# Redesigning an antibody Fv against PilZ

Our target was the pilus assembly protein PilZ.

Target sequence: MVDNDRRVHSRTALSAKVKVVHEQFGEFVFSTRDISDGGVFIVLNDEPFAPQLGDKVTVQVQGLPVPAPTLDMVVVRQTNDGFGLQFDQNDE

Starting Fv, with VH and VL each numbered sequentially: VH: QVQLQESGPGLVEPSGTLSLTCAVSGGSISGNYAWTWVRQTPGTGLEWIGEIDNSRMADYNPSLKSRVTISVDKSKNQFSLKLSSVIAADTAAYYCARLDQRKAKIDYWGQGTLVTVSS VL: DIQMTQSPSSLSASVGDRVSITCRASQNINKNLNWYQQKPGKAPKLLINAASKLQSGVPSRVSGSGSGTDFTLTISSLQSEDFATYYCQQLYILPFTFGQGTKVEIK

The two are predicted to dock like this:
Amino acid sequence: MVDNDRRVHSRTALSAKVKVVHEQFGEFVFSTRDISDGGVFIVLNDEPFAPQLGDKVTVQVQGLPVPAPTLDMVVVRQTNDGFGLQFDQNDE
Amino acid sequence: QVQLQESGPGLVEPSGTLSLTCAVSGGSISGNYAWTWVRQTPGTGLEWIGEIDNSRMADYNPSLKSRVTISVDKSKNQFSLKLSSVIAADTAAYYCARLDQRKAKIDYWGQGTLVTVSS
Amino acid sequence: DIQMTQSPSSLSASVGDRVSITCRASQNINKNLNWYQQKPGKAPKLLINAASKLQSGVPSRVSGSGSGTDFTLTISSLQSEDFATYYCQQLYILPFTFGQGTKVEIK
Repeated sequence: MVDNDRRVHSRTALSAKVKVVHEQFGEFVFSTRDISDGGVFIVLNDEPFAPQLGDKVTVQVQGLPVPAPTLDMVVVRQTNDGFGLQFDQNDE
Repeated sequence: QVQLQESGPGLVEPSGTLSLTCAVSGGSISGNYAWTWVRQTPGTGLEWIGEIDNSRMADYNPSLKSRVTISVDKSKNQFSLKLSSVIAADTAAYYCARLDQRKAKIDYWGQGTLVTVSS
Repeated sequence: DIQMTQSPSSLSASVGDRVSITCRASQNINKNLNWYQQKPGKAPKLLINAASKLQSGVPSRVSGSGSGTDFTLTISSLQSEDFATYYCQQLYILPFTFGQGTKVEIK
């Protein structure tokens, strides 16, 4: 059994540090596991961060010479290992 | 108003491939939605098979993931299910559905289609 | 996988009765639980999302409560259209799993 059987298109395994801000839980720095065209997967270890599906967050890549843009994203899935985020597209 | 309609063969031979298509009307395959397949038997009840979202990223039930593929044809505004190496236990009613990822709810279901695995 | 266990598997009741159906998650799912009604030959119909949020068009005699691992669907005064099978579903951690269902039958 191969985990990549479920992929619709290429994912890139990329570990980066991102700051995630949630209205209720506050601010955390997480590592990413993979990135796709519309989303990113955030690794959760033992952080006290337990959002609901559909919660909005802001995300900012850390460690760059200049501040990265802040991105508006939505929690769209959760696994035992972390959270999937997508860009927020349904504002209205 | 969004409508979902399943189509495909109702009879599949053992070891064959179950192939279904869900046509979406009254809206496009876009936004923060997961396009979902769920199946139902009297013995096992409702089972989430998997979903594909706007990033074209699919997630599958681990119980099926070696045999299942979900894909989108955006030009036809359709998404599909393929389940390979079928056995009698795969006989079920199959539903396509839309999960609103922002509200964490399935807001539209297809009417369902019975697929029987029989020689 | 998060297991969802419903109780009872079936019940018999009369019009006007108060009925309650419970759903237990094998781990804390906060309020990430939906309730569905299904009649024979039909797709499930969403009644409640987020444990307690009643959907548009669902009568106010239907209510949901609970958080964490224990959840309840209550119909305060059963009507003829409420005889159906009810399912809970967790939407917290993939794969999204359903309870086995509770059939509500006419006594």

Every structure and binding outcome here was predicted by computer rather than measured.

## 1. VH G31Q/A58F

With the VH G31Q/A58F variant, binding was expected to stay about level with the parent, our starting design. In CDR-H1, VH Gly31 had grazed target Gln89, and glutamine merely grazed target Asp91 instead. VH position 58, in CDR-H2, made no lasting contact as either residue. The pose shifted, with VH Arg102 gaining contacts while VH Asn32 and Asn54 lost hydrogen bonds, perhaps an even trade. Neither swap was kept.

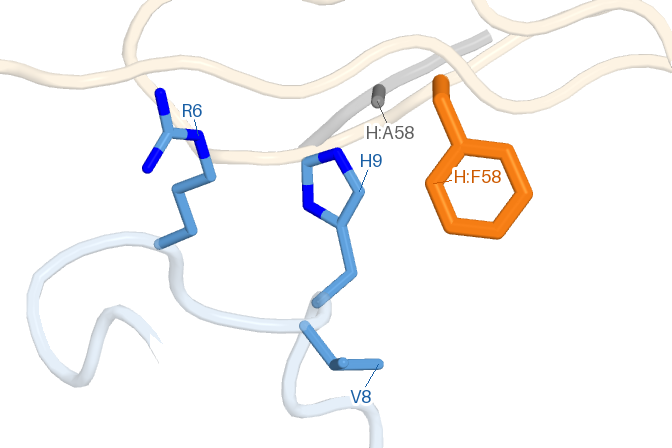
VH A58F near target Arg6, Val8 and His9, with the old side chain gray, the new one orange and target residues blue. Dashes in these pictures mark polar contacts in a single prediction; the text goes by what most predictions agree on, which may be fewer bonds.

## 2. VH S55L/R56E

The predicted outcome for VH S55L/R56E, compared with the parent, was a gain. In CDR-H2, VH Ser55 had only brushed target Ser36 and Gln86, whereas leucine settled against target His9, Gly38 and Gln86. Next door, VH Glu56 gave up the arginine's packing on target Val8, and hydrogen bonds rearranged elsewhere. Plausibly the larger, nonpolar leucine filled space that serine had left open, although the swaps came together. Both went into the new parent.

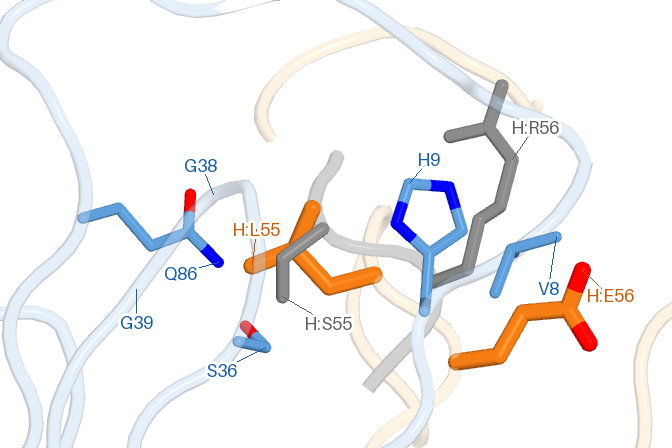
VH S55L/R56E with target Val8, His9, Ser36, Gly38 and Gln86.

## 3. VH N32H/D53N

VH N32H/D53N was predicted to strongly disfavor binding. Histidine at VH 32 still packed against target Gln89, now hydrogen-bonding to its backbone. But VH Asn53 lost the aspartate's salt bridge to target Arg77 and its hydrogen bond to target Gln86. Asparagine is nearly the same shape as aspartate, so the missing charge was the likeliest culprit. The parent stayed.

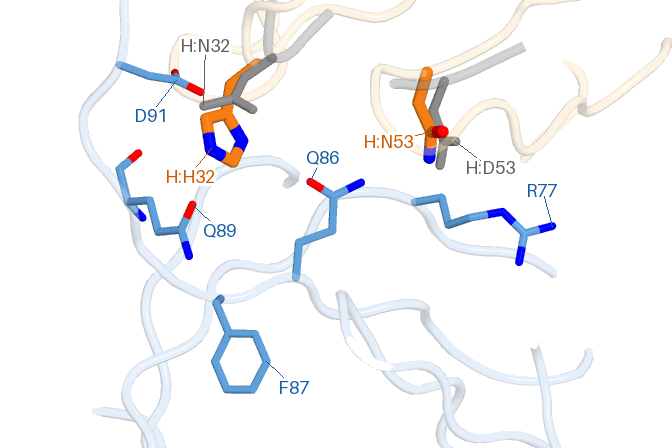
VH N32H/D53N with target Arg77, Gln86 and Gln89.

## 4. VH G31S/L55S

The outcome of VH G31S/L55S was a large loss of predicted binding. VH position 31 had no stable contact before or after. Returning VH 55 to serine removed the packing against target His9, Gly38 and Gln86; the pose moved, and VH Asn54 lost its hydrogen bond to target Gln86. That strengthened the case for leucine as the useful half of the second variant, and it remained in the parent.

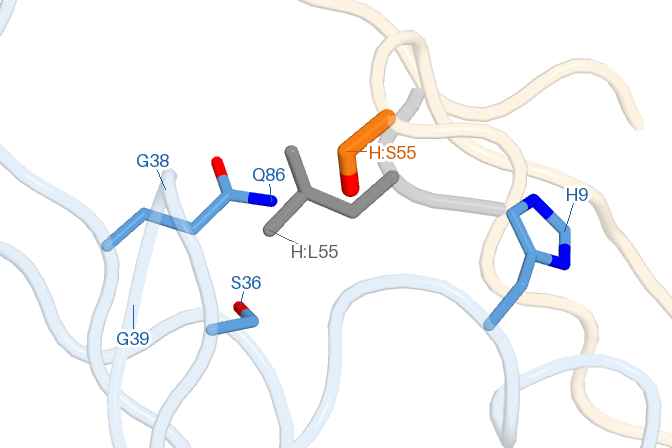
VH L55S with target His9, Gly38 and Gln86.

## 5. VH N32T / VL L94Y

With VH N32T / VL L94Y, binding was expected to decrease relative to the parent. VH Thr32 still rested against target Gln89, but without the hydrogen bond. In CDR-L3, VL Tyr94 packed on target Arg77 and Thr79, yet lacked the leucine's main-chain pairing with target Gln78. CDR-L1 also traded a hydrogen bond to target Gln52 for one to target Ala50. The added packing apparently did not repay the lost bonds, and both swaps were dropped.

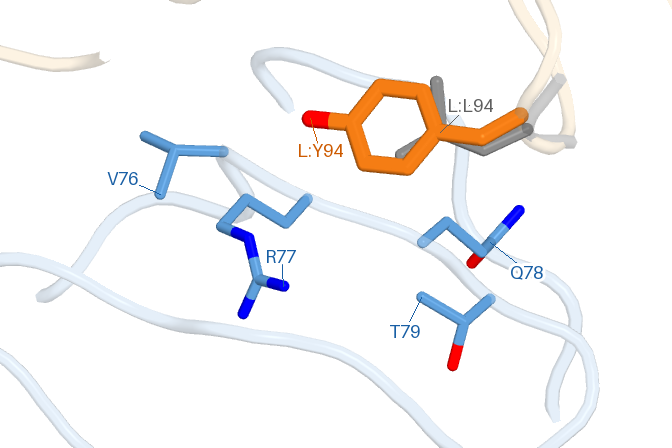
VL L94Y with target Arg77, Gln78 and Thr79.

## 6. VH L55Q/D59W

Set against the parent, VH L55Q/D59W came out as a loss in modelled binding. VH Gln55 packed and hydrogen-bonded at target Gly38, but let go of target His9 and Gln86. Further along CDR-H2, VH Trp59 replaced a salt bridge to target Arg77 with packing on target Phe41, Arg77 and Thr79, and the pose shifted. A broad aromatic face may have been a poor substitute for charge, though either swap could have been responsible. Neither was retained.

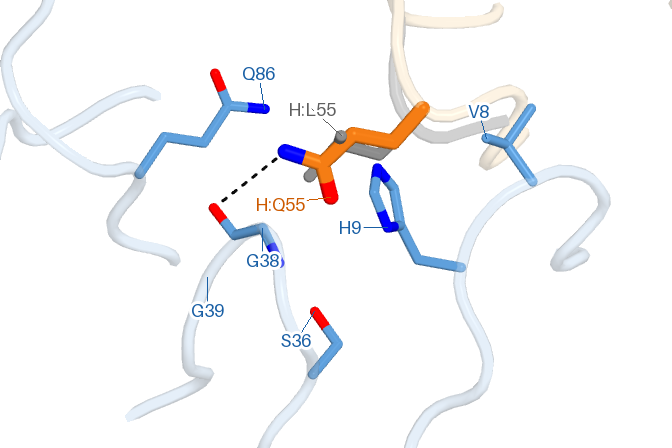
VH L55Q with target His9, Gly38 and Gln86.

## 7. VH L55S/D59N

VH L55S/D59N weighed heavily against predicted binding. The variant could not be placed reliably on the target, so we had no new contacts to inspect. It lacked both the leucine that had lain against target His9, Gly38 and Gln86 and the charge that had paired with target Arg77, which presumably left CDR-H2 poorly anchored. The parent stood.

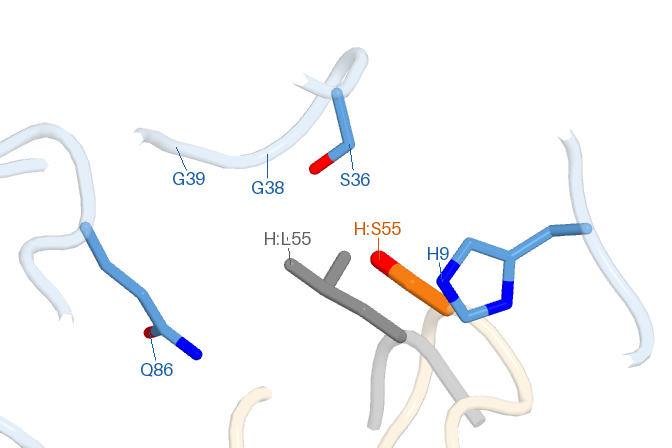
VH L55S with target His9, Ser36, Gly38 and Gln86.

## 8. VH Q101G / VL L94W

The computed result of VH Q101G / VL L94W was a loss of binding. In CDR-H3, VH Gln101 had hydrogen-bonded to the backbones of target Gly54 and Val76 and packed on that valine; glycine only skimmed the area. VL Trp94 kept a backbone hydrogen bond to target Gln78, but its packing moved from target Arg77 to Gln78, Thr79 and Asn80. The pose shifted and other VH contacts rearranged. A looser loop or a bulky ring could each have been the cause, and neither went forward.

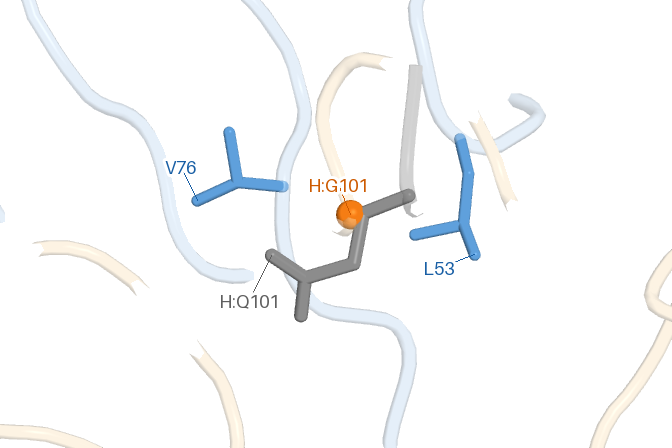
VH Q101G with target Leu53 and Val76.

## 9. VH D59E / VL L91H

For VH D59E / VL L91H, binding was expected to fall below the parent's. VH Glu59 preserved the salt bridge to target Arg77, and VL His91, like the leucine before it, hardly reached target Leu53. These local contacts did not explain the result. The losses appeared elsewhere: VH Asn32 packing on target Gln89, VH Gln101 bonding to target Gly54, and VL Asn32 bonding to target Gln52. The parent was unchanged.

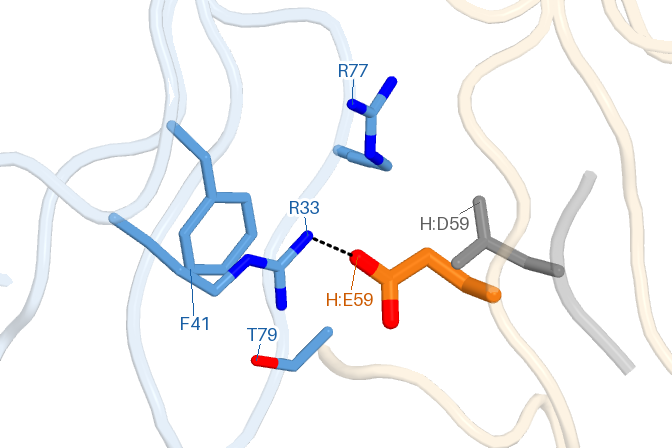
VH D59E with target Arg33, Phe41, Arg77 and Thr79.

## 10. VH N32R / VL L91I

Compared with the parent, VH N32R / VL L91I brought a predicted gain. VH Arg32 lost the asparagine's hydrogen bond to target Gln89 but kept the packing, while bonding to the backbone of target Phe87 and forming a salt bridge with target Asp91. VL Ile91 turned a glancing touch on target Leu53 into nonpolar packing. Arginine's reach and isoleucine's different branching may both have helped, and the pair entered the new parent.

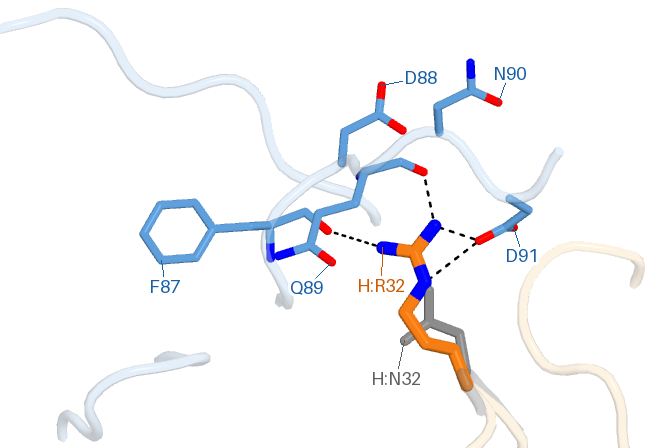
VH N32R with target Phe87, Gln89 and Asp91.

## 11. VH R32H/L55P

VH R32H/L55P disfavored binding in the prediction. The shorter, mostly neutral VH His32 stayed against target Gln89 but lost the links to target Phe87 and Asp91. VH Pro55 packed on target His9 and Gln86, where this parent's leucine had covered Gly38 and Gln86. Neighboring VH Asn54 lost its hydrogen bond, possibly because proline constrained the loop, and some CDR-L3 packing went too. Both swaps were set aside.

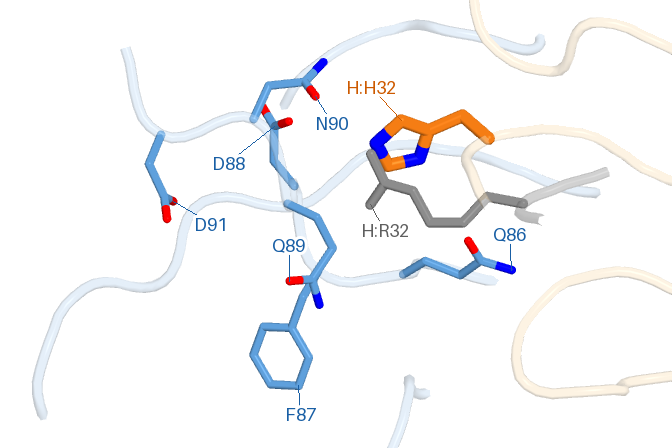
VH R32H with target Phe87, Gln89 and Asp91.

## 12. VH D53R/D59W

The outcome of VH D53R/D59W was a steep loss of predicted binding. No trustworthy pose emerged, so we could reason only from the parent, where both aspartates had paired with target Arg77. Removing them and placing a positive charge nearby probably turned attraction into repulsion. The aspartates stayed.

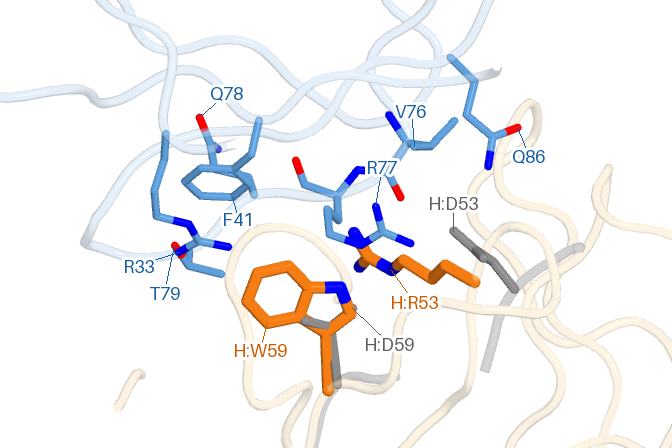
VH D53R/D59W laid onto the parent's pose, with target Phe41, Arg77 and Gln86.

## 13. VH D59G / VL L94I

With VH D59G / VL L94I, binding was expected to weaken relative to the parent. VL Ile94 preserved the main-chain pairing with target Gln78 and added packing on target Arg77. VH Gly59 lost its salt bridge to that arginine, which instead engaged VH Glu51 and the backbones of VH Met57 and Ala58. VL Phe96 also came off target Leu53. The substitute contacts seemed not to make up the difference, and the parent was kept.

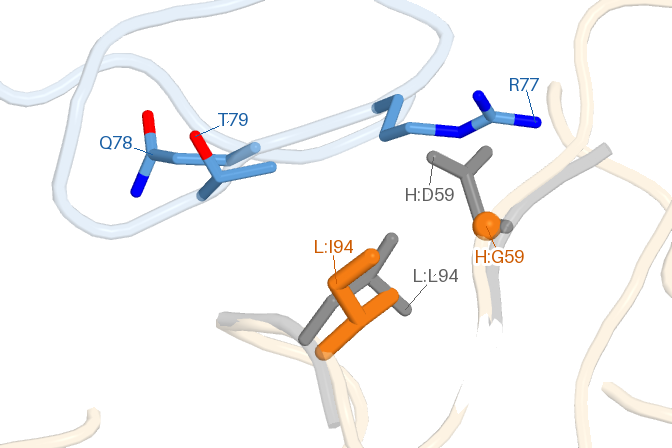
VH D59G / VL L94I with target Arg77, Gln78 and Thr79.

## 14. VL N32S/F96Y

The modelled outcome for VL N32S/F96Y, relative to the parent, was a gain. In CDR-L1, VL Asn32 had packed on and hydrogen-bonded to target Gln52. Serine bonded to it through both side chain and backbone, while VL Asn30 added packing and VL Lys31 a backbone hydrogen bond. VH Arg102 also gained packing on target Val74. Since VL Tyr96 touched target Leu53 less than phenylalanine had, the likelier explanation was that the small serine let its loop close around target Gln52. Both swaps were carried into the new parent.

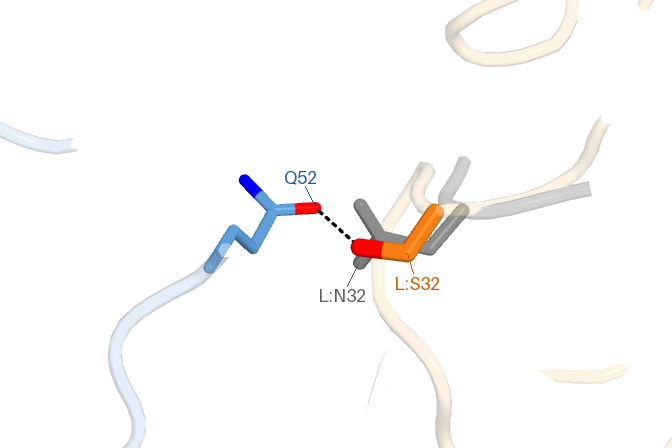
VL N32S with target Gln52.

## 15. VH R32W/D53V

VH R32W/D53V was computed to disfavor binding severely. VH Trp32 lay against target Gln89 and Asp91, but lost the hydrogen bond that this parent's arginine made to the target's Gln89 backbone. VH Val53 lost the salt bridge to target Arg77 and found no steady partner. The pose shifted, and VH Leu55 came away from target Gly38 and Gln86. This again suggested a need for negative charge at VH 53, and the variant was dropped.

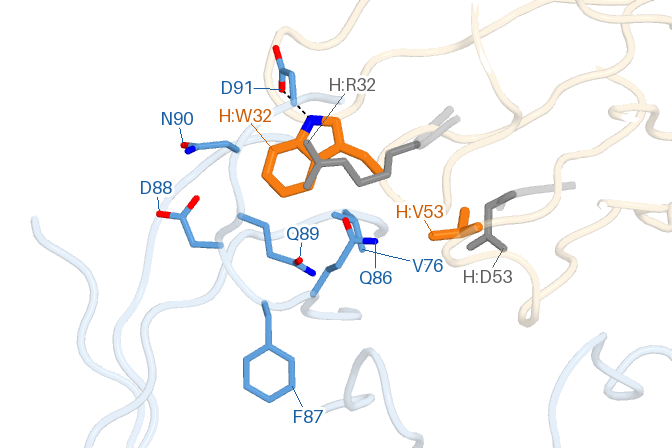
VH R32W/D53V with target Gln86, Gln89 and Asp91.

## 16. VL Y92Q/I93S

The result of VL Y92Q/I93S was a loss of expected binding. VL Tyr92 had leaned on target Gln52 while its backbone bonded to target Gln78; glutamine instead bonded to the backbone of target Pro51. VL Ile93 had covered target Gln78 and Thr79, whereas serine scarcely reached the former. Smaller, more polar side chains probably left too little packing surface, so the parent remained.

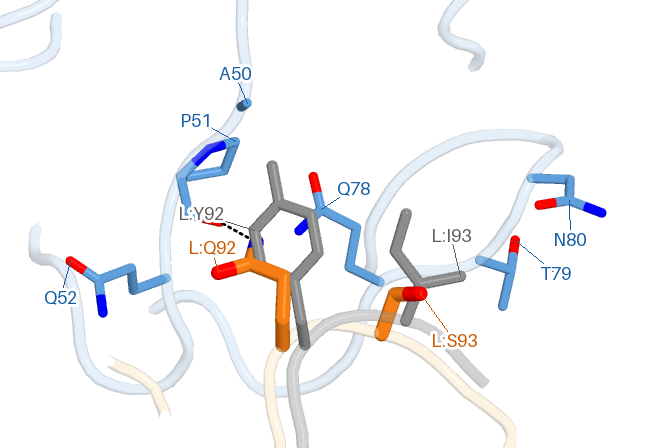
VL Y92Q/I93S with target Pro51, Gln52, Gln78 and Thr79.

## What PilZ wanted from a binder

The best design overall was variant 14, which carried VH N32R/S55L/R56E and VL N32S/L91I/F96Y and was predicted to bind far better than the start.

Final sequence: VH: QVQLQESGPGLVEPSGTLSLTCAVSGGSISGRYAWTWVRQTPGTGLEWIGEIDNLEMADYNPSLKSRVTISVDKSKNQFSLKLSSVIAADTAAYYCARLDQRKAKIDYWGQGTLVTVSS VL: DIQMTQSPSSLSASVGDRVSITCRASQNINKSLNWYQQKPGKAPKLLINAASKLQSGVPSRVSGSGSGTDFTLTISSLQSEDFATYYCQQIYILPYTFGQGTKVEIK

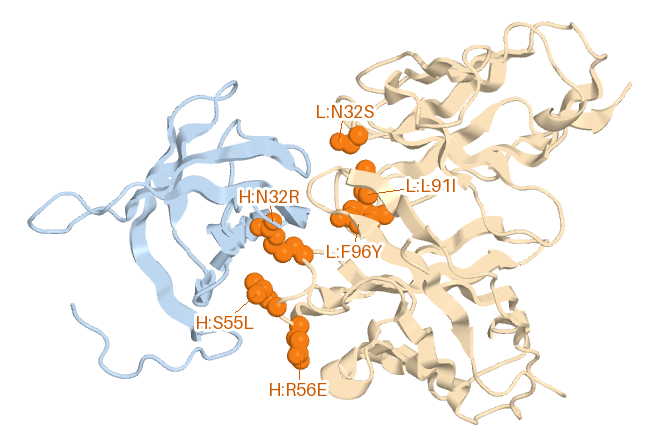
The whole final complex, with the target pale blue, the binder pale orange and side chains that differ from the start as orange spheres.

So what did the predictions favor? Because swaps came in pairs, each lesson about a single position was an inference. The clearest was negative charge facing target Arg77, supplied by VH Asp53 and Asp59. Every variant that replaced VH Asp53 fared far worse, and every variant that replaced VH Asp59 lost ground, even with glutamate.

Nearby, the predictions favored leucine at VH 55, against target Gly38 and Gln86, and a long hydrogen-bond donor, arginine, at VH 32 beside target Gln89. They also favored keeping VH Gln101 against target Gly54 and Val76.

On the VL side, they favored a small, polar serine at position 32 for target Gln52 and a nonpolar isoleucine at 91 for target Leu53. VL Tyr92, Ile93 and Leu94 supplied packing and backbone hydrogen bonds along the target strand at Gln78 and Thr79.

The things to avoid were neutralizing or reversing the aspartates, putting polar residues or proline at VH 55, trimming VH 101 or VL 92 and 93, and placing large rings at VH 32 or VL 94. Extra packing repeatedly failed to improve predicted binding when a salt bridge or backbone hydrogen bond was lost along the way.